The target is a DUF2188 domain-containing protein from a Hyphomicrobiales bacterium, possibly just one domain of it. Its site spans several strands, with neighboring loops and helices, and mixes hydrophobic and charged side chains.

Target sequence: MGPSTYRVQFIDDKGEFAFTEPSDRENAIVEACSLRLRFMVQAIVDDVTGDVVMSAEEIRAEAQRRESSSRSLTN

Starting antibody Fv: VH: QVQLVQSGAEVKKPGASVKVSCKASGYTFTDHPMHWVRQAPGQRPEWMGWIKTDSGYAKYSQKFQDRVNLTRDTSASTVFMELINLRFEDTAIYYCIRITGAVPWGQGTLVTVSS VL: EIVLTQSPLSLPVTLGQPASISCRSSQDFSDDLDLSALNWFQQRPGQSPRRLIYKVSSRDSGVPDRFSGSGSGTDFTLRISRVEAEDIGVYYCMQIGLNSLTFGQGTRLEIK

Here is the predicted structure of the unmutated complex.
Amino acid sequence: MGPSTYRVQFIDDKGEFAFTEPSDRENAIVEACSLRLRFMVQAIVDDVTGDVVMSAEEIRAEAQRRESSSRSLTN
Amino acid sequence: QVQLVQSGAEVKKPGASVKVSCKASGYTFTDHPMHWVRQAPGQRPEWMGWIKTDSGYAKYSQKFQDRVNLTRDTSASTVFMELINLRFEDTAIYYCIRITGAVPWGQGTLVTVSS
Amino acid sequence: EIVLTQSPLSLPVTLGQPASISCRSSQDFSDDLDLSALNWFQQRPGQSPRRLIYKVSSRDSGVPDRFSGSGSGTDFTLRISRVEAEDIGVYYCMQIGLNSLTFGQGTRLEIK
Repeated sequence: MGPSTYRVQFIDDKGEFAFTEPSDRENAIVEACSLRLRFMVQAIVDDVTGDVVMSAEEIRAEAQRRESSSRSLTN
Repeated sequence: QVQLVQSGAEVKKPGASVKVSCKASGYTFTDHPMHWVRQAPGQRPEWMGWIKTDSGYAKYSQKFQDRVNLTRDTSASTVFMELINLRFEDTAIYYCIRITGAVPWGQGTLVTVSS
Repeated sequence: EIVLTQSPLSLPVTLGQPASISCRSSQDFSDDLDLSALNWFQQRPGQSPRRLIYKVSSRDSGVPDRFSGSGSGTDFTLRISRVEAEDIGVYYCMQIGLNSLTFGQGTRLEIK
């Protein structure tokens, strides 16, 4: 069994379900935070099962936490 | 040219099952999920479920979750929809679709359930 | 579960006149949902549905500019600025959820 991989599930610019390439959890979170700037990000899901690992609400909260941490580091 | 080509019409008795195929061409099959929708005469389109074609996991509407199974064969670029324990009200045209204006729906498969 | 309610269900119009079709969602799209989830479809007699509008207001390729979509929150509208004979058919709104598609009950557009 390889390590768990995840995808960001979102609605693309043509209104269709879209998924990022499989990646580890941290990369998936980074991709989700970036994608939500332009797209409707629905969840981070397990690549194999499709189970929701991080909801849209949790992704938004995490994006806010990362922005706060980034500003703190520049102080 | 992107196409979704479905298997032919079926006539079934109540209690039987049906398996409809949908062959995709003109795009990378594993990049896009496939949805199944049916439309009974005079009714709105009714979503049945979708399958993620690269991993094979599927999600189903609550109405159909006990009777529908979606599978795929990636080597044939084909998705299958199986509906079991058929009833008269399952008489409908069944469509495979991608949700975009650039890809026509499958041509539809009429499934008629009659005694 | 999202429910989409269209009004009117039957819409007789005179050729060349405007038409408007409403779609109301049981869930508010303005908070955590992107407007990209709301679509409009046209089904001409004897044909499969065709997408006209996605992301509330974006026209698909080949859709005439007399069709426009608008709305926010729970209330959405498809407008035809000047109805033509080819516009006869049934119009559906459709919302894309996390793991679902939901269609409205349809609005039958017909010429008076």

All structures and binding effects here were computed, and none was tested experimentally. H: and L: mark the antibody's heavy and light chains, each numbered sequentially; unprefixed residues belong to the target.

In the starting model, H:H35, H:W50 and L:I96 gathered around F17, while H:Y57 covered the loop from V48 to G50. Each candidate was built on the baseline, the best design so far, and compared with it.

## Candidate 1: L:G97R

In silico, the L:G97R variant's affinity fell far below the baseline's. The CDR-L3 glycine had hydrogen-bonded to Q42 through its backbone, and the variant could not be placed reliably. Glycine's small size and flexibility may have been what allowed that close approach.

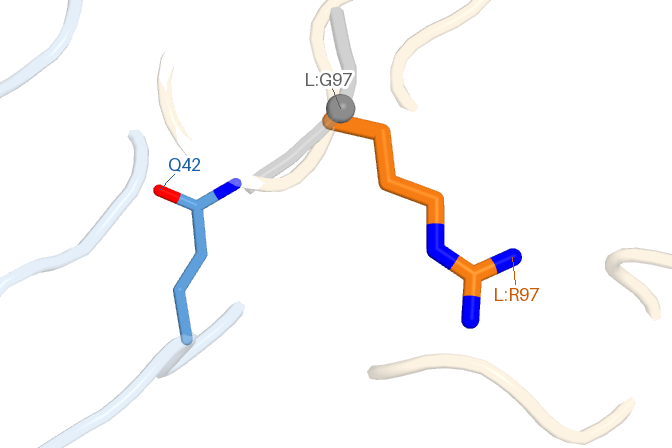
L:G97R near Q42, with the old side chain gray, the new one orange and target residues blue. Throughout, dashed lines are the polar contacts of just the one model drawn; only those that persist from model to model count as bonds in the text.

## Candidate 2: L:A37F

L:A37F lowered predicted affinity. The CDR-L1 alanine had only grazed M40, and with phenylalanine the binding geometry became uncertain. A ring can pack well against methionine, but this position probably lacked the room.

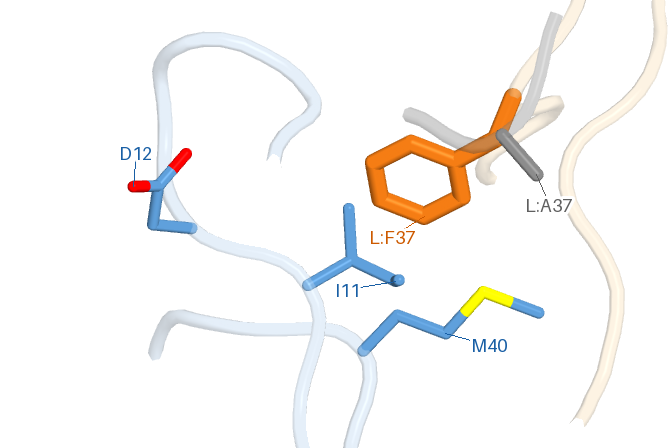
L:A37F with I11, D12 and M40.

## Candidate 3: H:R98I

Bearing H:R98I, the antibody was predicted to bind much less strongly. This CDR-H3 arginine had no persistent target contact, yet isoleucine left no dependable model of the complex. The contacts did not explain the loss, though the arginine may have supported the loop or complemented nearby E16.

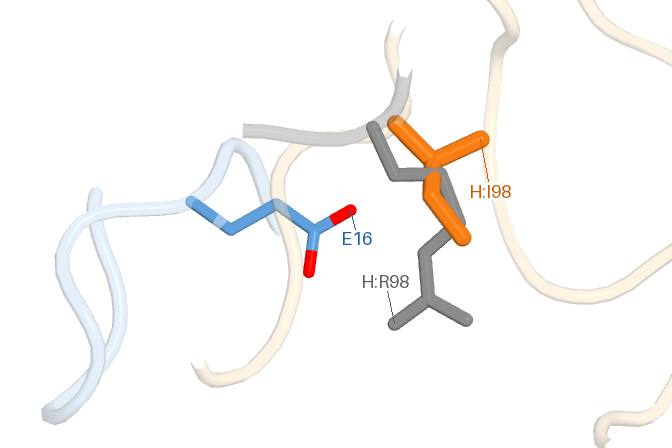
H:R98I near E16.

## Candidate 4: L:L98Q

L:L98Q seemed to hurt modeled binding badly. The CDR-L3 leucine had rested against Q42, with its backbone hydrogen-bonded to Q9. Glutamine gave no trustworthy placement, perhaps because a polar amide was a poor substitute for that nonpolar packing.

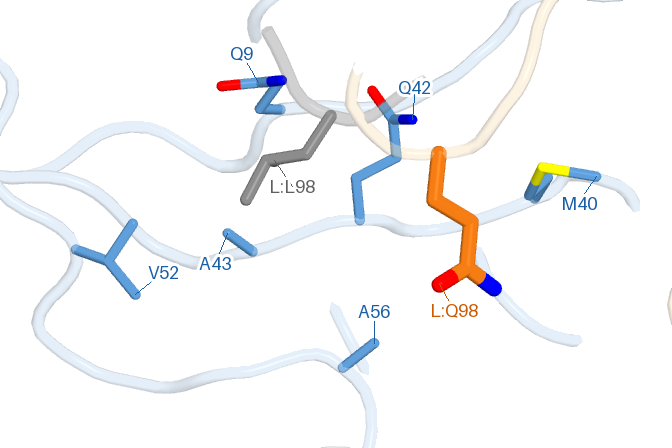
L:L98Q with target residues including Q9, M40 and Q42.

## Candidate 5: H:S55T + L:D32E

As a variant of the baseline, H:S55T + L:D32E was a far weaker predicted binder. H:S55 in CDR-H2 had no lasting contact, whereas L:D32 in CDR-L1 formed a salt bridge with R60. Both replacements were conservative, yet the pose became unclear. Glutamate's extra length may have disturbed the bridge, but the two effects could not be separated.

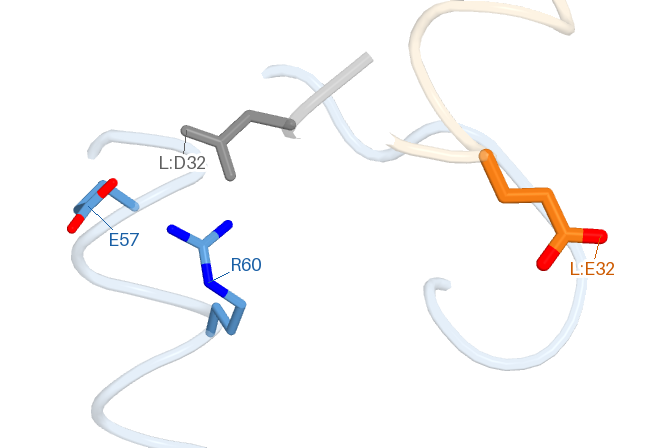
L:D32E near E57 and R60.

## Candidate 6: H:H32F + L:S100F

Computed affinity dropped sharply with H:H32F + L:S100F. The CDR-H1 histidine had brushed E16 and the CDR-L3 serine had brushed F17; the variant had no convincing pose. Either ring might have crowded the interface or distorted its own loop.

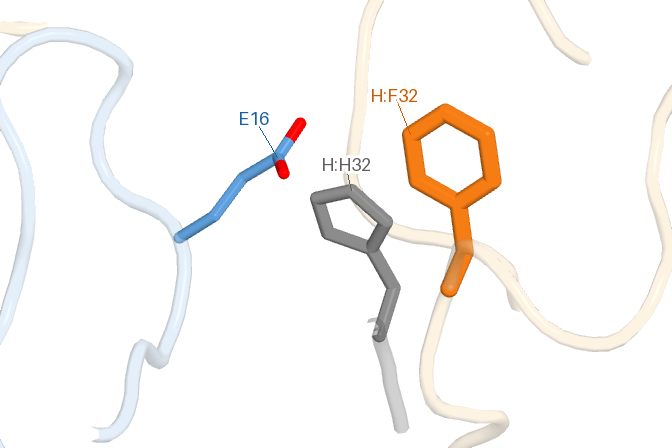
H:H32F near E16.

## Candidate 7: L:L33T

L:L33T raised predicted affinity greatly. Leucine at this CDR-L1 position had scarcely reached M40, whereas threonine packed against both F39 and M40. The shorter side chain probably let the loop settle closer to this hydrophobic pair. The replacement was carried forward.

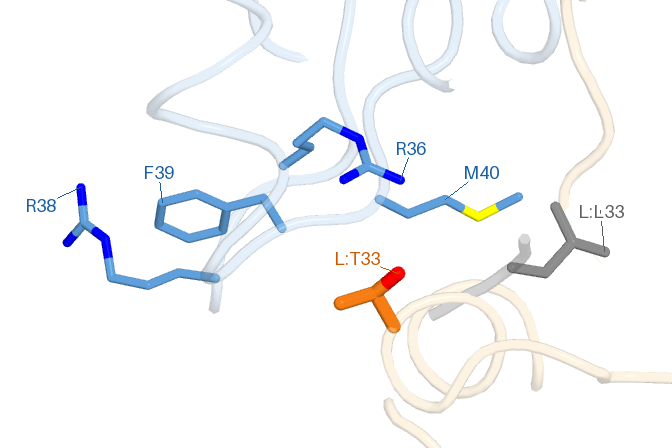
L:L33T with R36, R38, F39 and M40.

## Candidate 8: H:Y57R

With H:Y57R, the antibody was expected to bind far less strongly. The CDR-H2 tyrosine had lain across V48, T49 and G50, and the arginine variant could not be confidently positioned. A flat, rigid ring likely suited this loop better than a flexible, charged chain.

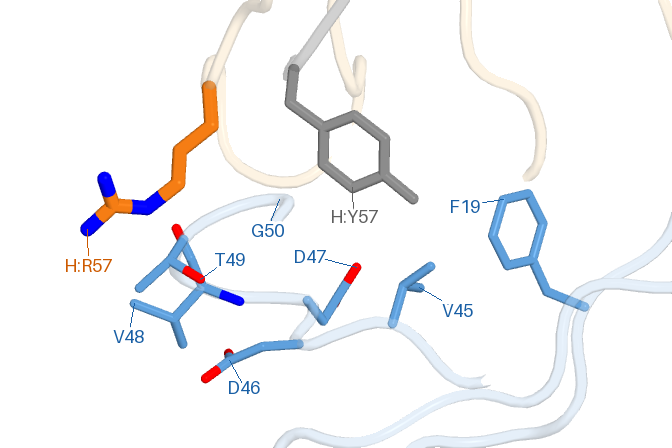
H:Y57R with target residues including V48, T49 and G50.

## Candidate 9: L:D31G

L:D31G appeared to weaken binding in the model. The CDR-L1 aspartate had only skimmed R36, and glycine made no stable contact. Elsewhere, L:T33 lost its packing on F39, and H:K59 lost its packing and hydrogen bond at G50. Glycine may have loosened the loop, besides removing a charge suited to the target's arginines.

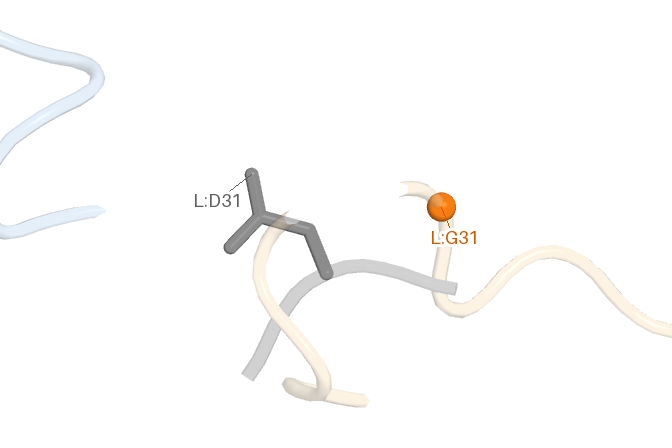
L:D31G, with no target residue close enough to be drawn.

## Candidate 10: H:P33W

H:P33W made a much weaker predicted binder than the baseline. The CDR-H1 proline had lightly touched F17 and F19, and tryptophan produced no reliable arrangement. With H:H35 and H:W50 already packed there, a large ring probably had little space, and the loop also lost proline's rigidity.

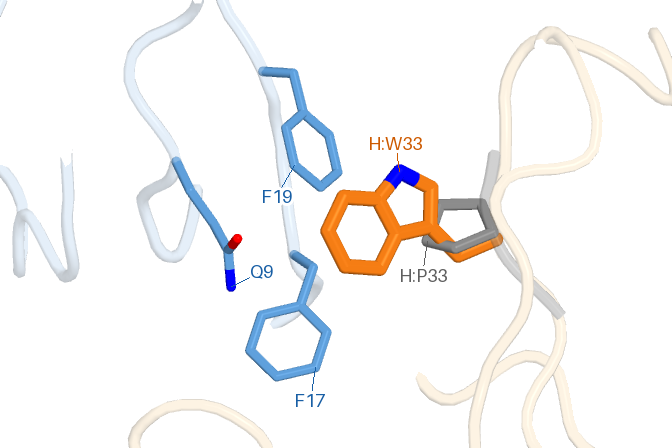
H:P33W with Q9, F17 and F19.

## Candidate 11: H:K59Q

In silico, affinity declined steeply with H:K59Q. In the baseline, this CDR-H2 lysine packed on G50, hydrogen-bonded to its backbone and formed a salt bridge with D51. The glutamine variant's pose was uncertain. Shorter and neutral, glutamine could not supply the salt bridge, a plausible reason for the decline.

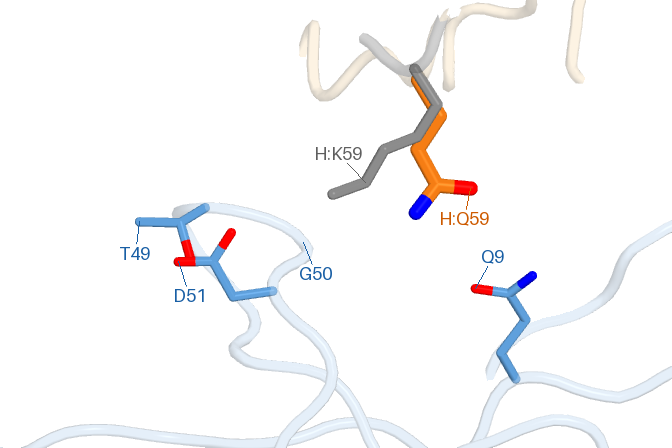
H:K59Q with Q9, T49, G50 and D51.

## Candidate 12: L:S36F

Predicted affinity went up with L:S36F. The CDR-L1 serine had packed only on I11, while phenylalanine also reached D12, D13, F39 and M40. H:K59 gained a hydrogen bond to the T49 backbone as well. The ring apparently filled a partly hydrophobic space between target segments, and it joined the baseline.

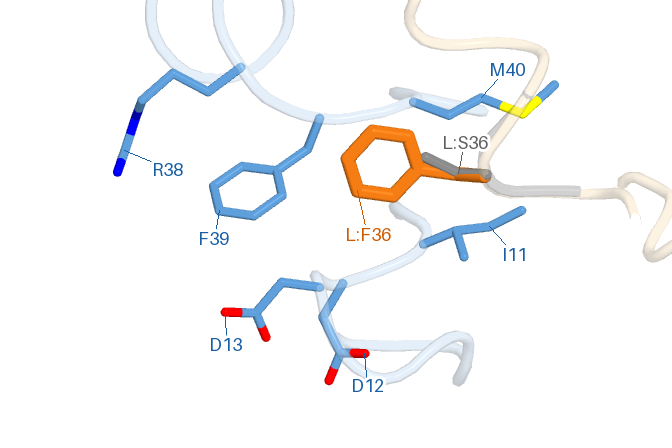
L:S36F with I11, D12, D13, R38, F39 and M40.

## Candidate 13: L:F36I

Carrying L:F36I, the antibody was predicted to bind much less tightly. Isoleucine kept none of the ring's steady contacts. CDR-H2 also lost hydrogen bonds from H:S55 to D47 and from H:K59 to T49, along with H:Y57's packing on V48. Hydrophobicity alone seemed insufficient: the position likely needed phenylalanine's reach and flat shape.

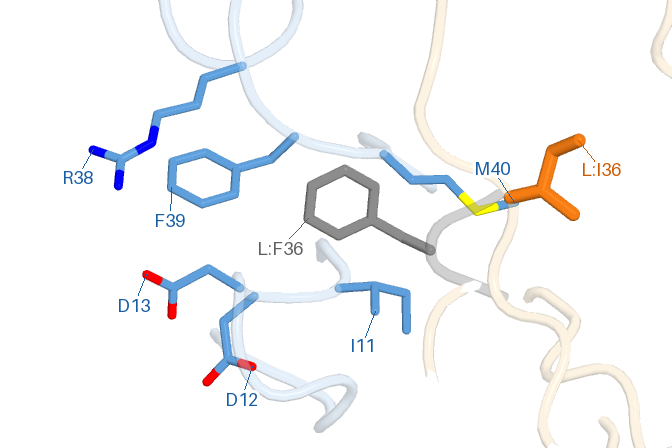
L:F36I with I11, D12, D13, R38, F39 and M40.

## Candidate 14: H:T100R + L:D34Y

H:T100R + L:D34Y looked very damaging to computed binding. In CDR-H3, arginine kept threonine's packing on E16 and added K14. In CDR-L1, tyrosine packed on M40, which aspartate had hardly touched. However, H:W50 lost contact with F17, H:K52 with R7, and H:S55 with D47. One or both larger side chains may have shifted the antibody, trading established contacts for local gains.

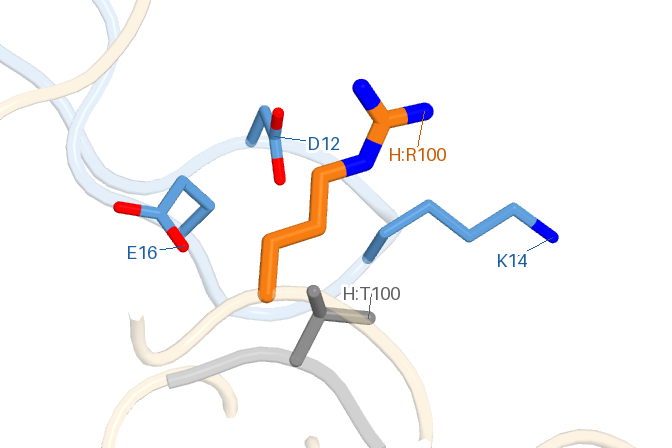
H:T100R with D12, K14 and E16.

## Candidate 15: H:S55M + L:L35I

Relative to the baseline, H:S55M + L:L35I was a stronger predicted binder. Methionine exchanged serine's hydrogen bond to the D47 backbone for hydrophobic packing on V48. Neither leucine nor isoleucine at L:35, in CDR-L1, made steady target contact.

The wider interface also adjusted. H:R98 packed on E16, the H:I99 backbone hydrogen-bonded to E16, and L:N99 hydrogen-bonded to Q9. Meanwhile, L:L98 released Q9 and Q42, and H:K52 stopped packing on R7. Neither replacement could be credited alone, and both were carried forward.

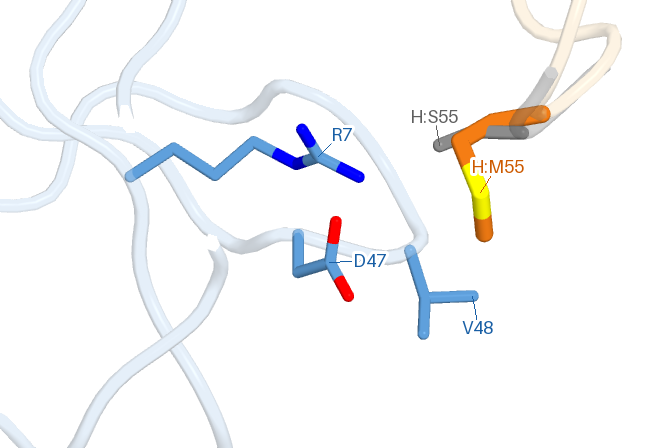
H:S55M with R7, D47 and V48.

## Candidate 16: H:Y57R + L:T33Y

Modeled affinity fell well below the baseline's with H:Y57R + L:T33Y. Arginine hydrogen-bonded to the D47 and V48 backbones and kept the packing on T49 and G50, but not V48. At L:33, tyrosine extended the packing to L37 and R38, and its hydrogen bond went to the L37 backbone where threonine's had gone to F39.

Elsewhere, the H:K59 salt bridge with D51 disappeared, as did the H:R98 and H:I99 contacts gained at E16. H:Y57R had already fared poorly alone, so the effect of L:T33Y remained unclear.

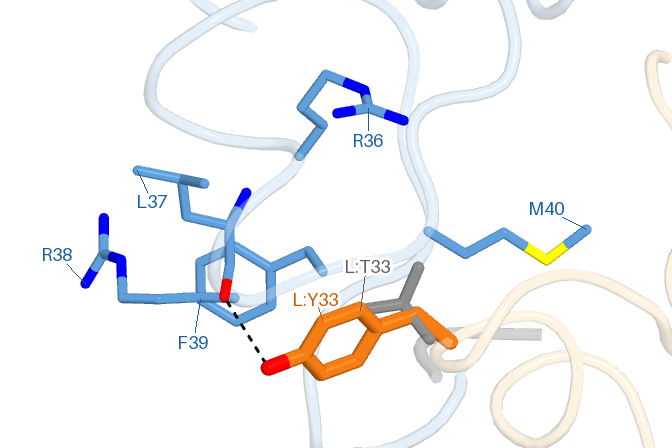
L:T33Y with R36, L37, R38, F39 and M40.

## Candidate 17: L:A37T

L:A37T left predicted affinity about level. Alanine by now packed on M40, and threonine did the same. Alongside the phenylalanine result, this suggested that the position tolerated modest growth without benefiting from it. The baseline kept alanine.

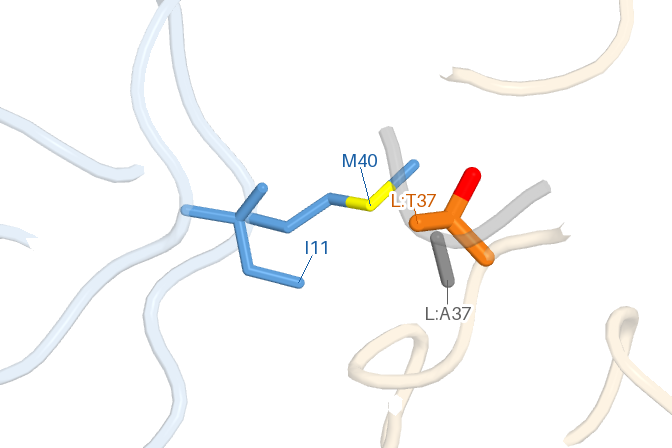
L:A37T with I11 and M40.

## What the target wants

The best design was candidate 15, combining L:L33T, L:L35I, L:S36F and H:S55M. It had a confidently modeled interface and was predicted to bind far better than the start.

Final sequence: VH: QVQLVQSGAEVKKPGASVKVSCKASGYTFTDHPMHWVRQAPGQRPEWMGWIKTDMGYAKYSQKFQDRVNLTRDTSASTVFMELINLRFEDTAIYYCIRITGAVPWGQGTLVTVSS VL: EIVLTQSPLSLPVTLGQPASISCRSSQDFSDDTDIFALNWFQQRPGQSPRRLIYKVSSRDSGVPDRFSGSGSGTDFTLRISRVEAEDIGVYYCMQIGLNSLTFGQGTRLEIK

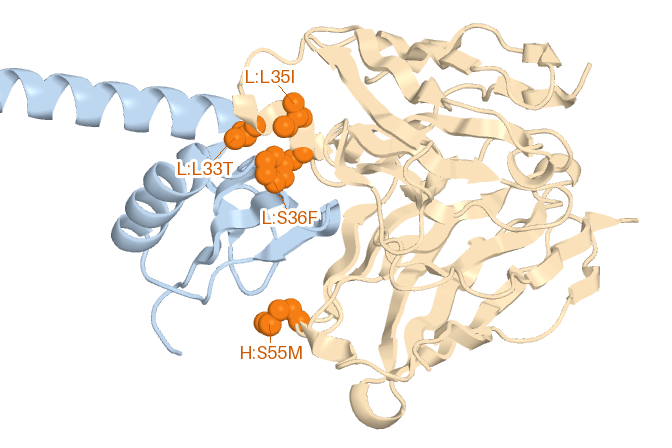
The final complex, with the target pale blue, the antibody pale orange and side chains that differ from the start as orange spheres.

The predictions favored closely fitted packing around I11, F39 and M40: a compact threonine at L:33, an aromatic ring at L:36 and a small residue at L:37. On the heavy chain, they favored tyrosine at H:57 across the V48 to G50 loop and lysine at H:59 beside D51. Methionine at H:55 was favored only as tested, together with isoleucine at L:35.

Glycine at L:97, leucine at L:98, proline at H:33 and arginine at H:98 all appeared worth keeping. In the final model, H:R98 formed a salt bridge with E16, as did L:D31 with R60 and H:D54 with R7. H:H35, H:W50 and L:I96 still enclosed F17, although they and H:D54 were never varied.

The predictions disfavored removing complementary charges and, in most candidates, putting bulky side chains at lightly touching positions. Extra local contacts did not pay when established ones were lost elsewhere.